Editing a Minibinder Against a Capnocytophaga DUF1493 Protein

The target is a DUF1493 family protein from Capnocytophaga, or possibly one domain of it: MSFVVNTDYNKLYALIFEITNRQVTEADDNFRLEEDLGIYGDEAVDFITRYAEMFQVDVSEFPVYEYFNVEADSVSLFFRKLFGFSKKKKTLTIFDLKKGIINKKINKE

The starting design is an 85-residue minibinder: SIREKMEAAARAVAALEKKPDLEGIAEARERLEELKAEVVREKERQEEYGIEGEISILELTRLIVLVNIALGRLGDIEEEVKRNQ

The two are predicted to dock like this:
């Protein structure tokens, strides 16, 4: 792994810390952004936007809606969970973000 | 302008949530895809020339993320309409 890639990963961990107050390392690559780190709603929009610009990752074809609960209005989310109609979201992990940095594109197809 | 188109798109999706129809969904999807292409082109222009336009590169990236969210919501609305047919 090149020095440049290690530097990028440390920047990624710093971004995660800034958003979540969680210190993560390479041992945590399997951590899920929403389920484990609690990144959803406006935080998810902010995180993906900043991730894309920080690492020059193309997110134009990334279906954010399929991975995050971006209607995090607590009342709306509460009613959806209460009625059992919430659509199951796909999982995005720190490892997926690292692959995006290398590939300069994130698309889990 | 890009801002006006984003606001119009948000209103169109909200209206379709209340009164969904497949033709309106397809039209809104096409408009959102065209808007995304416009935002991407403007972002690429600013990056290529090292300049900043009226809307910053960071905000243009945020708009791309938001358009993709709107497209996802249209997909959910479309599935619900088809399920109820």
């Amino acid at each position: 792994m090149s020095f440049v890639v290690n530097t990028d990963y440390n920047k990624l961990y710093a971004l995660i810390f800034e958003i979540t107050n969680r210190q993560v390392t390479e041992a945590d690559d399997n951590f899920r952004l929403e389920e484990d780190l609690g990144i959803y709603g406006d935080e998810a929009v902010d995180f993906i936007t900043r991730y894309a610009e920080m690492f020059q990752v193309d997110v134009s074809e990334f279906p954010v809606y399929e991975y995050f609960n971006v209607e995090a209005d607590s009342v709306s989310l509460f009613f959806r969970k209460l009625f059992g109609f919430s659509k199951k979201k796909k999982t995005l992990t720190i490892f997926d973000l690292k692959k995006g940095i290398i590939n300069k594109k994130i698309n889990k197809e | 302008s890009i801002r006006e188109k984003m606001e119009a798109a948000a209103r169109a999706v909200a209206a379709l949530e209340k009164k969904p129809d497949l033709e309106g969904i397809a039209e809104a999807r096409e408009r959102l895809e065209e808007l995304k292409a416009e935002v991407v082109r403007e972002k690429e222009r600013q990056e290529e020339y090292g300049i900043e336009g009226e809307i910053s590169i960071l905000e243009l990236t945020r708009l791309i993320v938001l358009v993709n969210i709107a497209l996802g919501r249209l997909g959910d609305i479309e599935e619900e309409v088809k399920r109820n047919q």

The site combines hydrophobic target residues, including Val45, Val64, Tyr65 and Val70, with charged ones such as Asp46, Glu53 and Lys87. Helix 3 of the binder runs across it, from the target's Thr49 and Glu53, past a loop around Ser60, to Tyr65 and Lys87. Binder helix 2 adds polar contacts through Lys36 and Lys43. Every structure and binding outcome described here comes from computation, with no experimental measurement behind it. Each trial edits the parent sequence, meaning the best design up to that point.

Trial 1 makes the edit E34D in helix 2, and predicted binding is essentially unchanged. Neither the binder's Glu34 nor the shorter aspartate keeps up any contact with the target, and the charge is the same. The starting design remains the parent sequence.

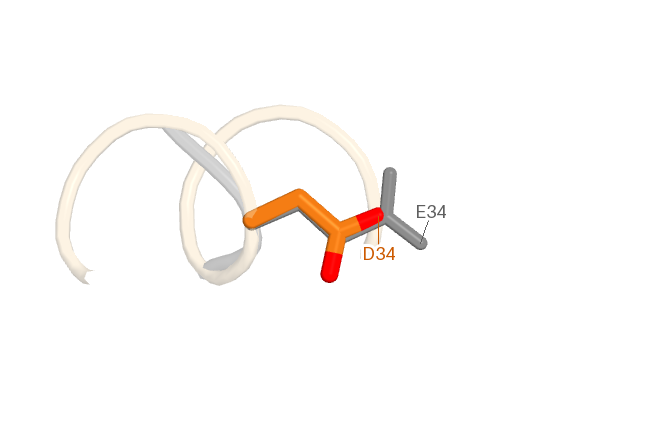
E34D, with the old side chain in gray and the new in orange; target residues, blue in close-ups, are too distant to appear here. Here and below, any dashes link polar atoms that lie close in one sampled model; the text counts only contacts that most of the models share.

Trial 2 combines L58H and I69W in helix 3, and predicted affinity is much lower. In the parent sequence, Leu58 rests against the target's Thr49 and Glu53, and Ile69 against its Val64 and Val70. The variant cannot be placed reliably on the target. A polar ring at position 58 or a bulky one at 69 could each disturb the fit, but this trial cannot separate them. Both edits are dropped.

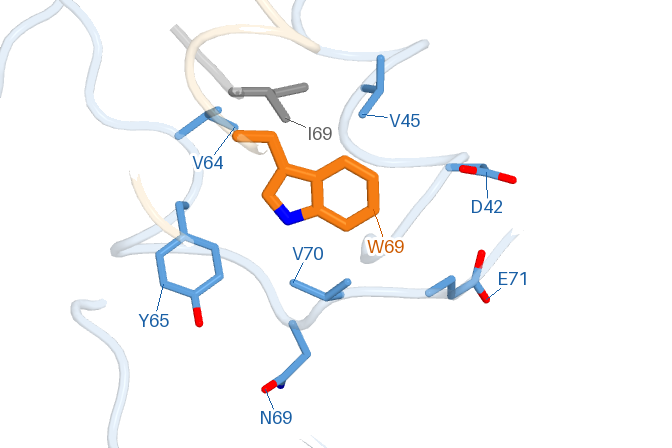
I69W beside target residues including Val45, Val64, Tyr65 and Val70.

Trial 3 pairs V65I with R73L and is predicted to weaken binding. The binder's Ile65 keeps the valine's contacts with target Val45 and Val64 and adds Ile48, Thr49 and Val59. Binder Leu73 still meets target Tyr65 and reaches Ser76 and Phe79, but cannot form the arginine's salt bridge to Glu71. The extra packing, even with a new salt bridge from binder Arg62 to target Asp46, brings no net benefit, and the pair is discarded.

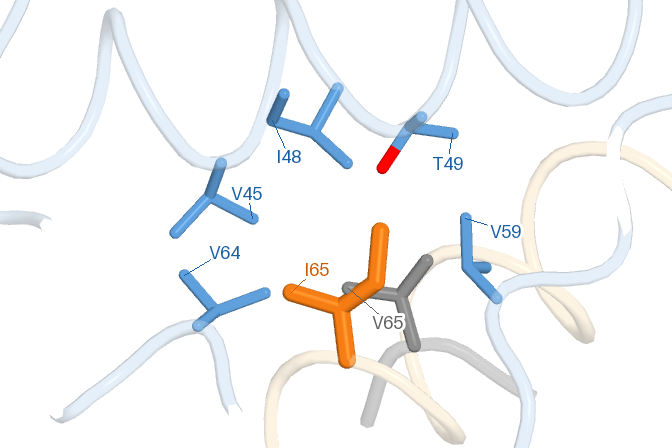
V65I among target Val45, Ile48, Thr49, Val59 and Val64.

In trial 4, the edits are L58V and R73P, and predicted binding is reduced. The binder's shorter Val58 only grazes target Thr49 and Glu53, while its Pro73 retains target Tyr65 but loses Glu71. Binder Asp76 also lets go of Tyr65, and binder Glu79 of target Lys87, although new packing appears on the target's Phe79 and Phe83. Proline may distort helix 3, but its effect is not isolated. Neither edit is kept.

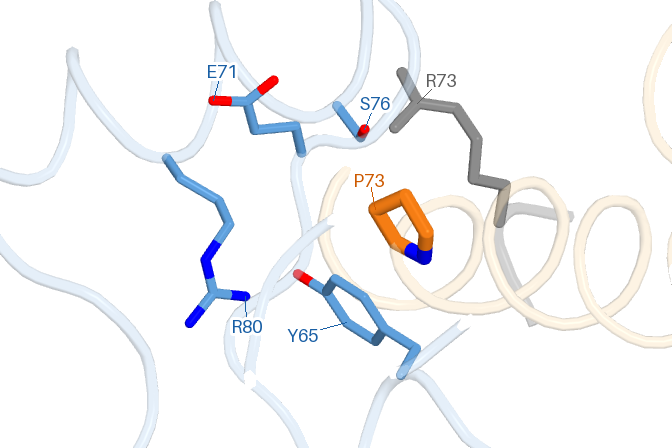
R73P with target Tyr65, Glu71, Ser76 and Arg80.

Trial 5 introduces I57A in helix 3, and predicted binding is improved. Isoleucine and alanine both make only marginal contact with target Glu53. The difference appears in helix 2, where the binder's Glu47 no longer lies close to that same glutamate. The smaller side chain may let the helices settle so that these negative charges stay apart. I57A enters the parent sequence.

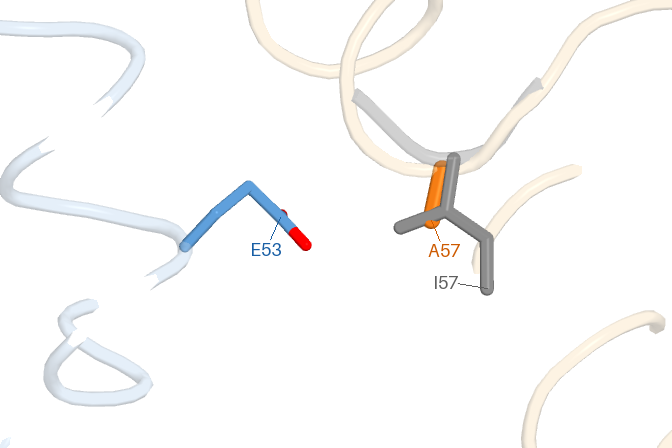
I57A near target Glu53.

Trial 6 tests D76Q, and the predicted effect is strongly negative. The binder's Asp76 lies against target Tyr65, hydrogen-bonds to it and forms a salt bridge with target Lys87. Glutamine, longer and uncharged, scarcely reaches the tyrosine, and the bridge from binder Glu79 to Lys87 disappears too. The aspartate appears to anchor this end of helix 3, and it stays.

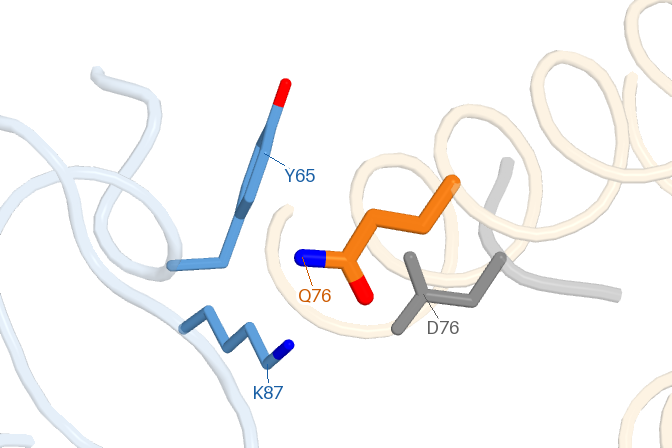
D76Q with target Tyr65 and Lys87.

Trial 7, G72M, is predicted to weaken binding greatly. The binder's Gly72 just brushes target Tyr65, and with methionine there is no dependable model of the complex. One plausible reading is that helix 3 passes too close to the target here to admit a long side chain. Glycine is retained.

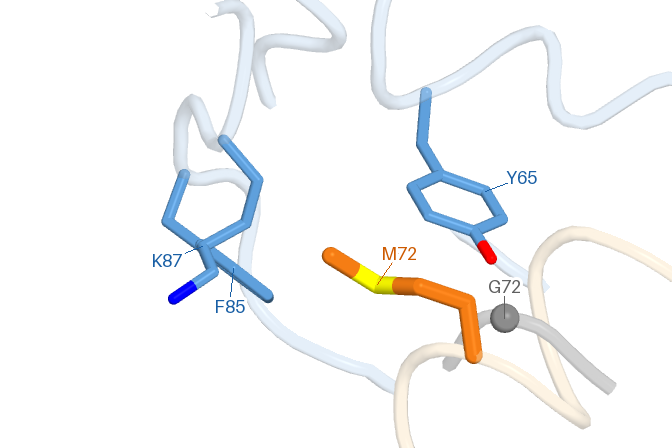
G72M with target Tyr65, Phe85 and Lys87.

Trial 8 makes the edit I69V, and predicted affinity is higher. The binder's Ile69 touches target Val64 and Val70, whereas valine, one carbon smaller, keeps only Val70. The contacts alone do not explain the gain, though a compact side chain might let the helix sit more comfortably. I69V joins I57A in the parent sequence.

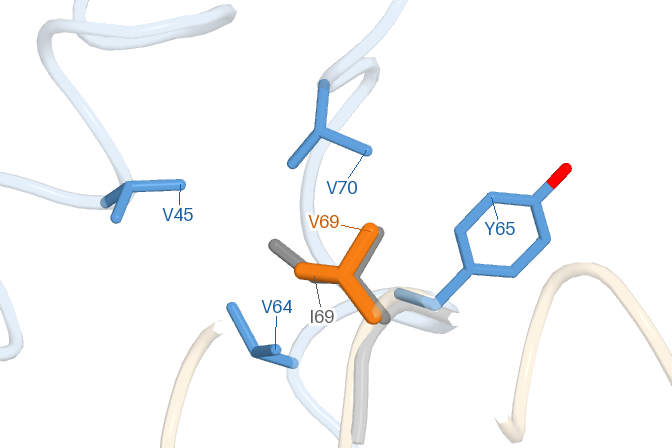
I69V among target Val45, Val64, Tyr65 and Val70.

With V65G in trial 9, predicted binding is sharply reduced. Val65 of the parent sequence sits against target Val45, and the variant has no trustworthy bound position. Glycine removes a hydrophobic side chain from the middle of the interface and also tends to destabilize helices, so either effect could be responsible. The edit is rejected.

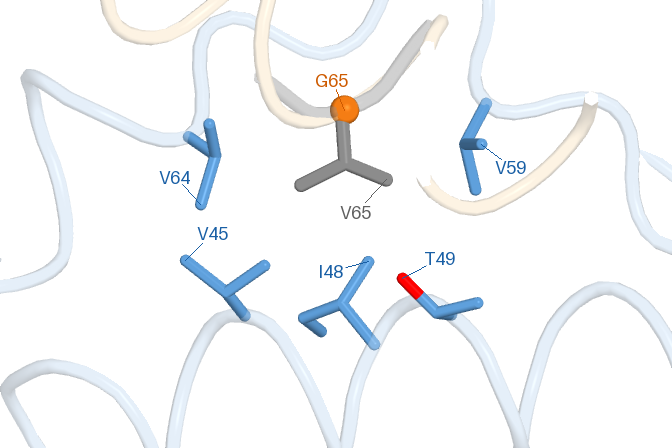
V65G, laid onto the earlier design's pose, with target Val45, Ile48, Thr49, Val59 and Val64.

Trial 10 tests L66I, and the predicted effect is negative. The binder's Leu66 packs against target Val45, but isoleucine, which branches closer to the backbone, hardly reaches it. A salt bridge forms between binder Arg62 and target Asp46 without rescuing the design. The altered shape may suit this helical position less well, and the parent sequence stands.

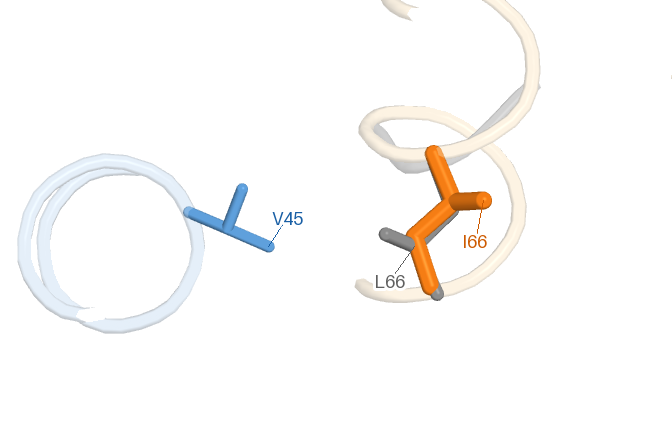
L66I next to target Val45.

Trial 11 introduces A57N, and predicted affinity is lower. Like alanine, the binder's Asn57 has little direct contact with target Glu53, but binder Glu47 is once again close to that residue. Both isoleucine and asparagine thus come with this like-charge approach and fare worse than alanine, which supports an indirect role for position 57. Ala57 stays.

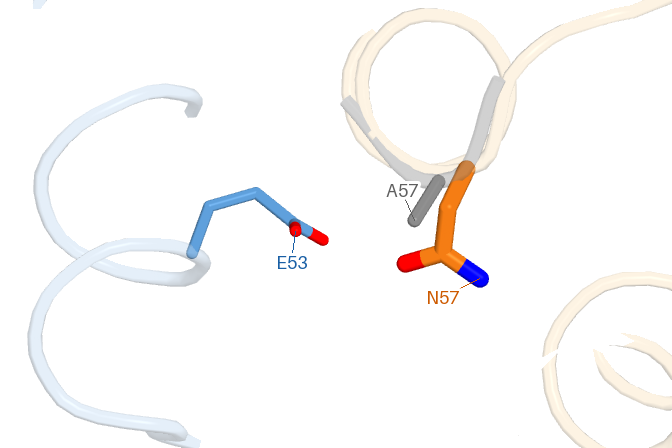
A57N near target Glu53.

In trial 12, L58M leaves predicted binding about the same. The binder's Met58 preserves the leucine's packing on target Thr49 and Glu53 and extends to Arg50. A flexible hydrophobic side chain seems able to cover the nonpolar parts of these residues as leucine does. With no clear gain, the edit is not carried forward.

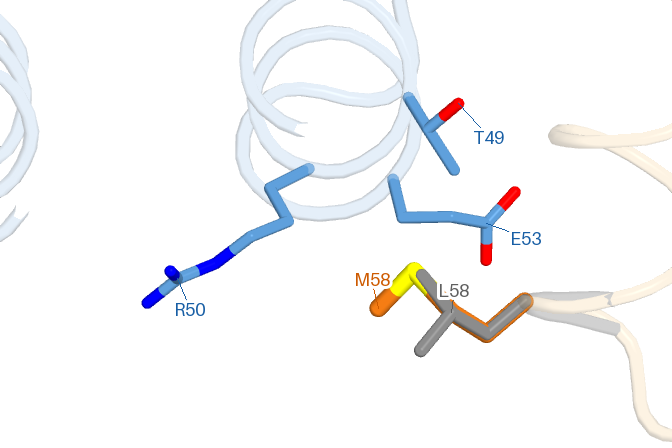
L58M, with the old binder laid onto the new pose, beside target Thr49, Arg50 and Glu53.

Trial 13 makes the edit N68F, and the predicted effect is roughly neutral. The binder's Asn68 hydrogen-bonds to the backbone of target Val59, Ser60 and Phe62. Phenylalanine cannot do so and instead lies across target Ser60, Glu61, Phe62 and Pro63. Meanwhile, binder Ile64 shifts from target Ser60 to Val59, and binder Arg73 leaves target Tyr65. The new packing apparently offsets what is lost, but the parent sequence keeps Asn68.

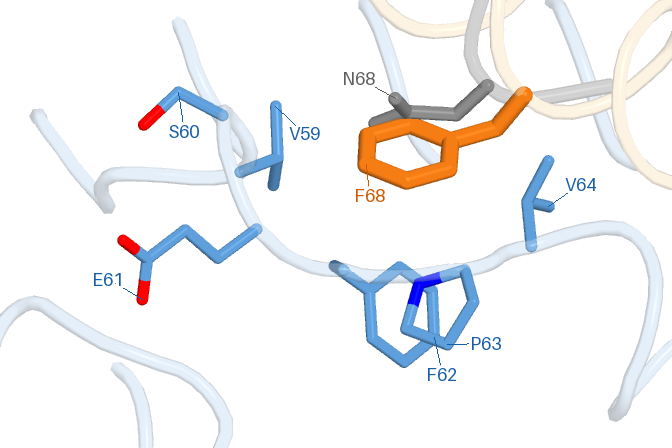
N68F with the target stretch from Val59 to Val64.

Trial 14 tests L58H alone, and predicted binding is greatly reduced. The binder's His58 hydrogen-bonds to target Glu53 but gives up the leucine's contact with Thr49. Glu53 in turn loses its salt bridge with binder Lys43 and its hydrogen bond with binder Thr61, and binder Arg62 comes off Thr49. Histidine seems to gain its bonds at the expense of an existing network. The edit is dropped; it could account for trial 2 by itself, leaving the effect of I69W unknown.

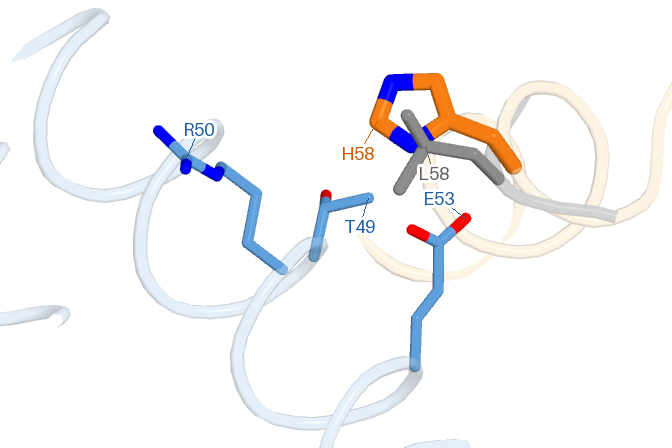
L58H beside target Thr49, Arg50 and Glu53.

Trial 15 combines E47K and L66K and is predicted to strengthen binding greatly. Binder position 47 only skims target Gln56 before and after, and Lys66 largely gives up the leucine's packing on target Val45. Binder Arg62 gains a salt bridge to target Asp46, but that bridge also appears in trials 3 and 10, so it is unlikely to be the whole explanation. The pair makes the binder more positive, which may suit a surface bearing Asp46 and Glu53. Neither edit can be credited alone, and both enter the parent sequence.

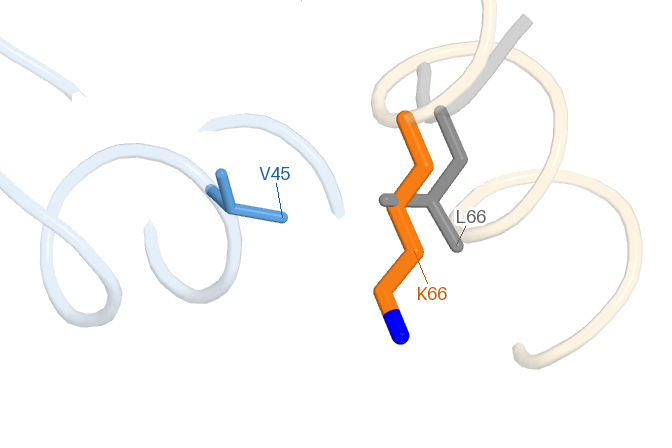
L66K next to target Val45.

Trial 16 pairs K43Y with V69M, and predicted affinity is little changed. The binder's Tyr43 replaces the lysine's salt bridge to target Glu53 with a hydrogen bond and packing. Its Met69 reaches target Val64 and Tyr65 as well as Val70. The edits may each be neutral or may cancel one another, and neither is adopted.

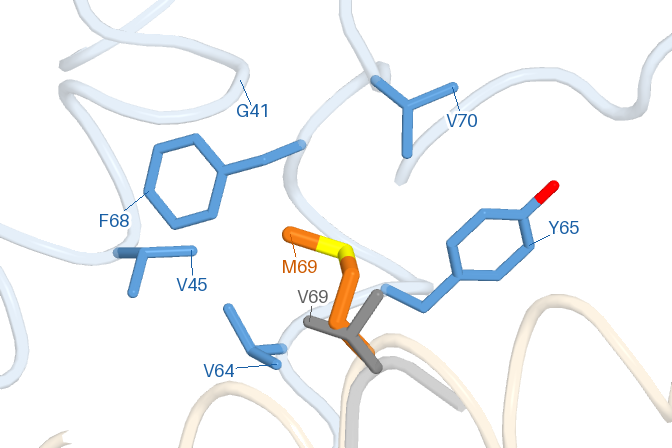
V69M among target residues including Val45, Val64, Tyr65 and Val70.

In trial 17, K36R and R73M together have a strongly negative predicted effect. The binder's Lys36 hydrogen-bonds to the backbone of target Ser60, which arginine hardly touches. Binder Met73 keeps the contact with target Tyr65 and adds Phe79, and further packing appears on target Phe78, Phe83 and Lys87. The lost hydrogen bond, the lost positive charge at position 73, or both may outweigh these additions. The parent sequence is retained.

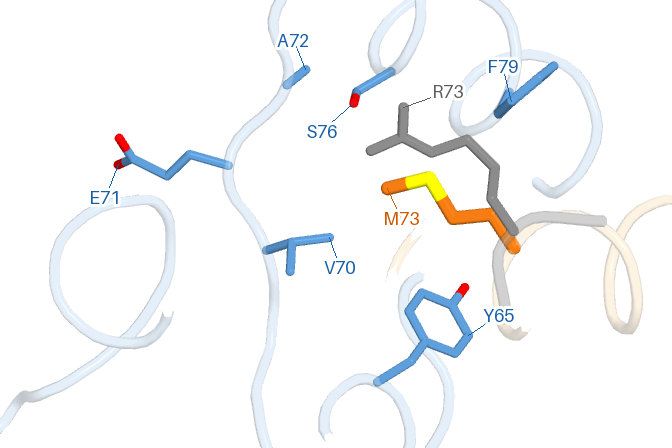
R73M with target residues including Tyr65, Glu71, Ser76 and Phe79.

The best design overall is that of trial 15, carrying E47K, I57A, L66K and I69V. Its interface is modelled with confidence, and its predicted binding is much improved over the start. Its sequence is: SIREKMEAAARAVAALEKKPDLEGIAEARERLEELKAEVVREKERQKEYGIEGEISALELTRLIVKVNVALGRLGDIEEEVKRNQ

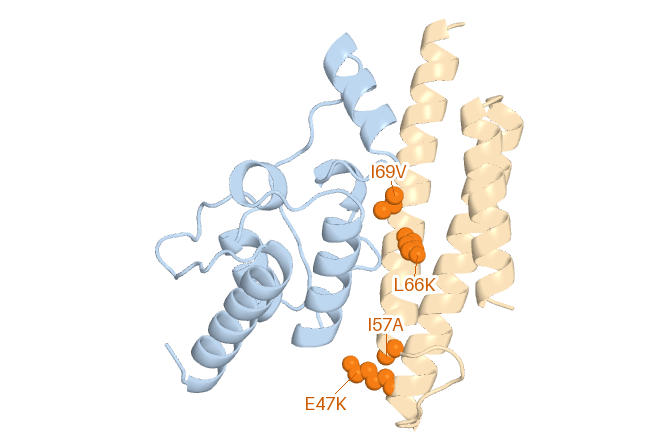
The final complex, with the target in pale blue, the binder in pale orange and side chains that differ from the start as orange spheres.

Against this target, the predictions favor a helix with moderately sized hydrophobic side chains: leucine or methionine at binder position 58 against target Thr49 and Glu53, valine at 65 against target Val45 and Val64, and valine at 69 against target Val70. Polar contacts surround them. The binder's Lys43 and Thr61 hold target Glu53, its Arg62 pairs with target Asp46, and its Lys36 and Asn68 bond to the backbone of the target's Ser60 loop, although phenylalanine serves about as well at 68. Farther along, binder Arg73 and Asp76 meet target Tyr65, while Asp76 and Glu79 pair with target Lys87.

The predictions also favor alanine at binder position 57, glycine at 72, and lysines at 47 and 66 taken together, even though these residues make little direct contact. They disfavor asparagine at 57, histidine at 58, glycine at 65, isoleucine at 66, methionine at 72 and glutamine at 76. Every variant lacking Arg73 has lower predicted affinity, though each carries a second edit. Added packing alone is a poor guide, and the predicted gains come from trimming side chains and adjusting charge while keeping the polar contacts to target Glu53, Ser60, Tyr65 and Lys87.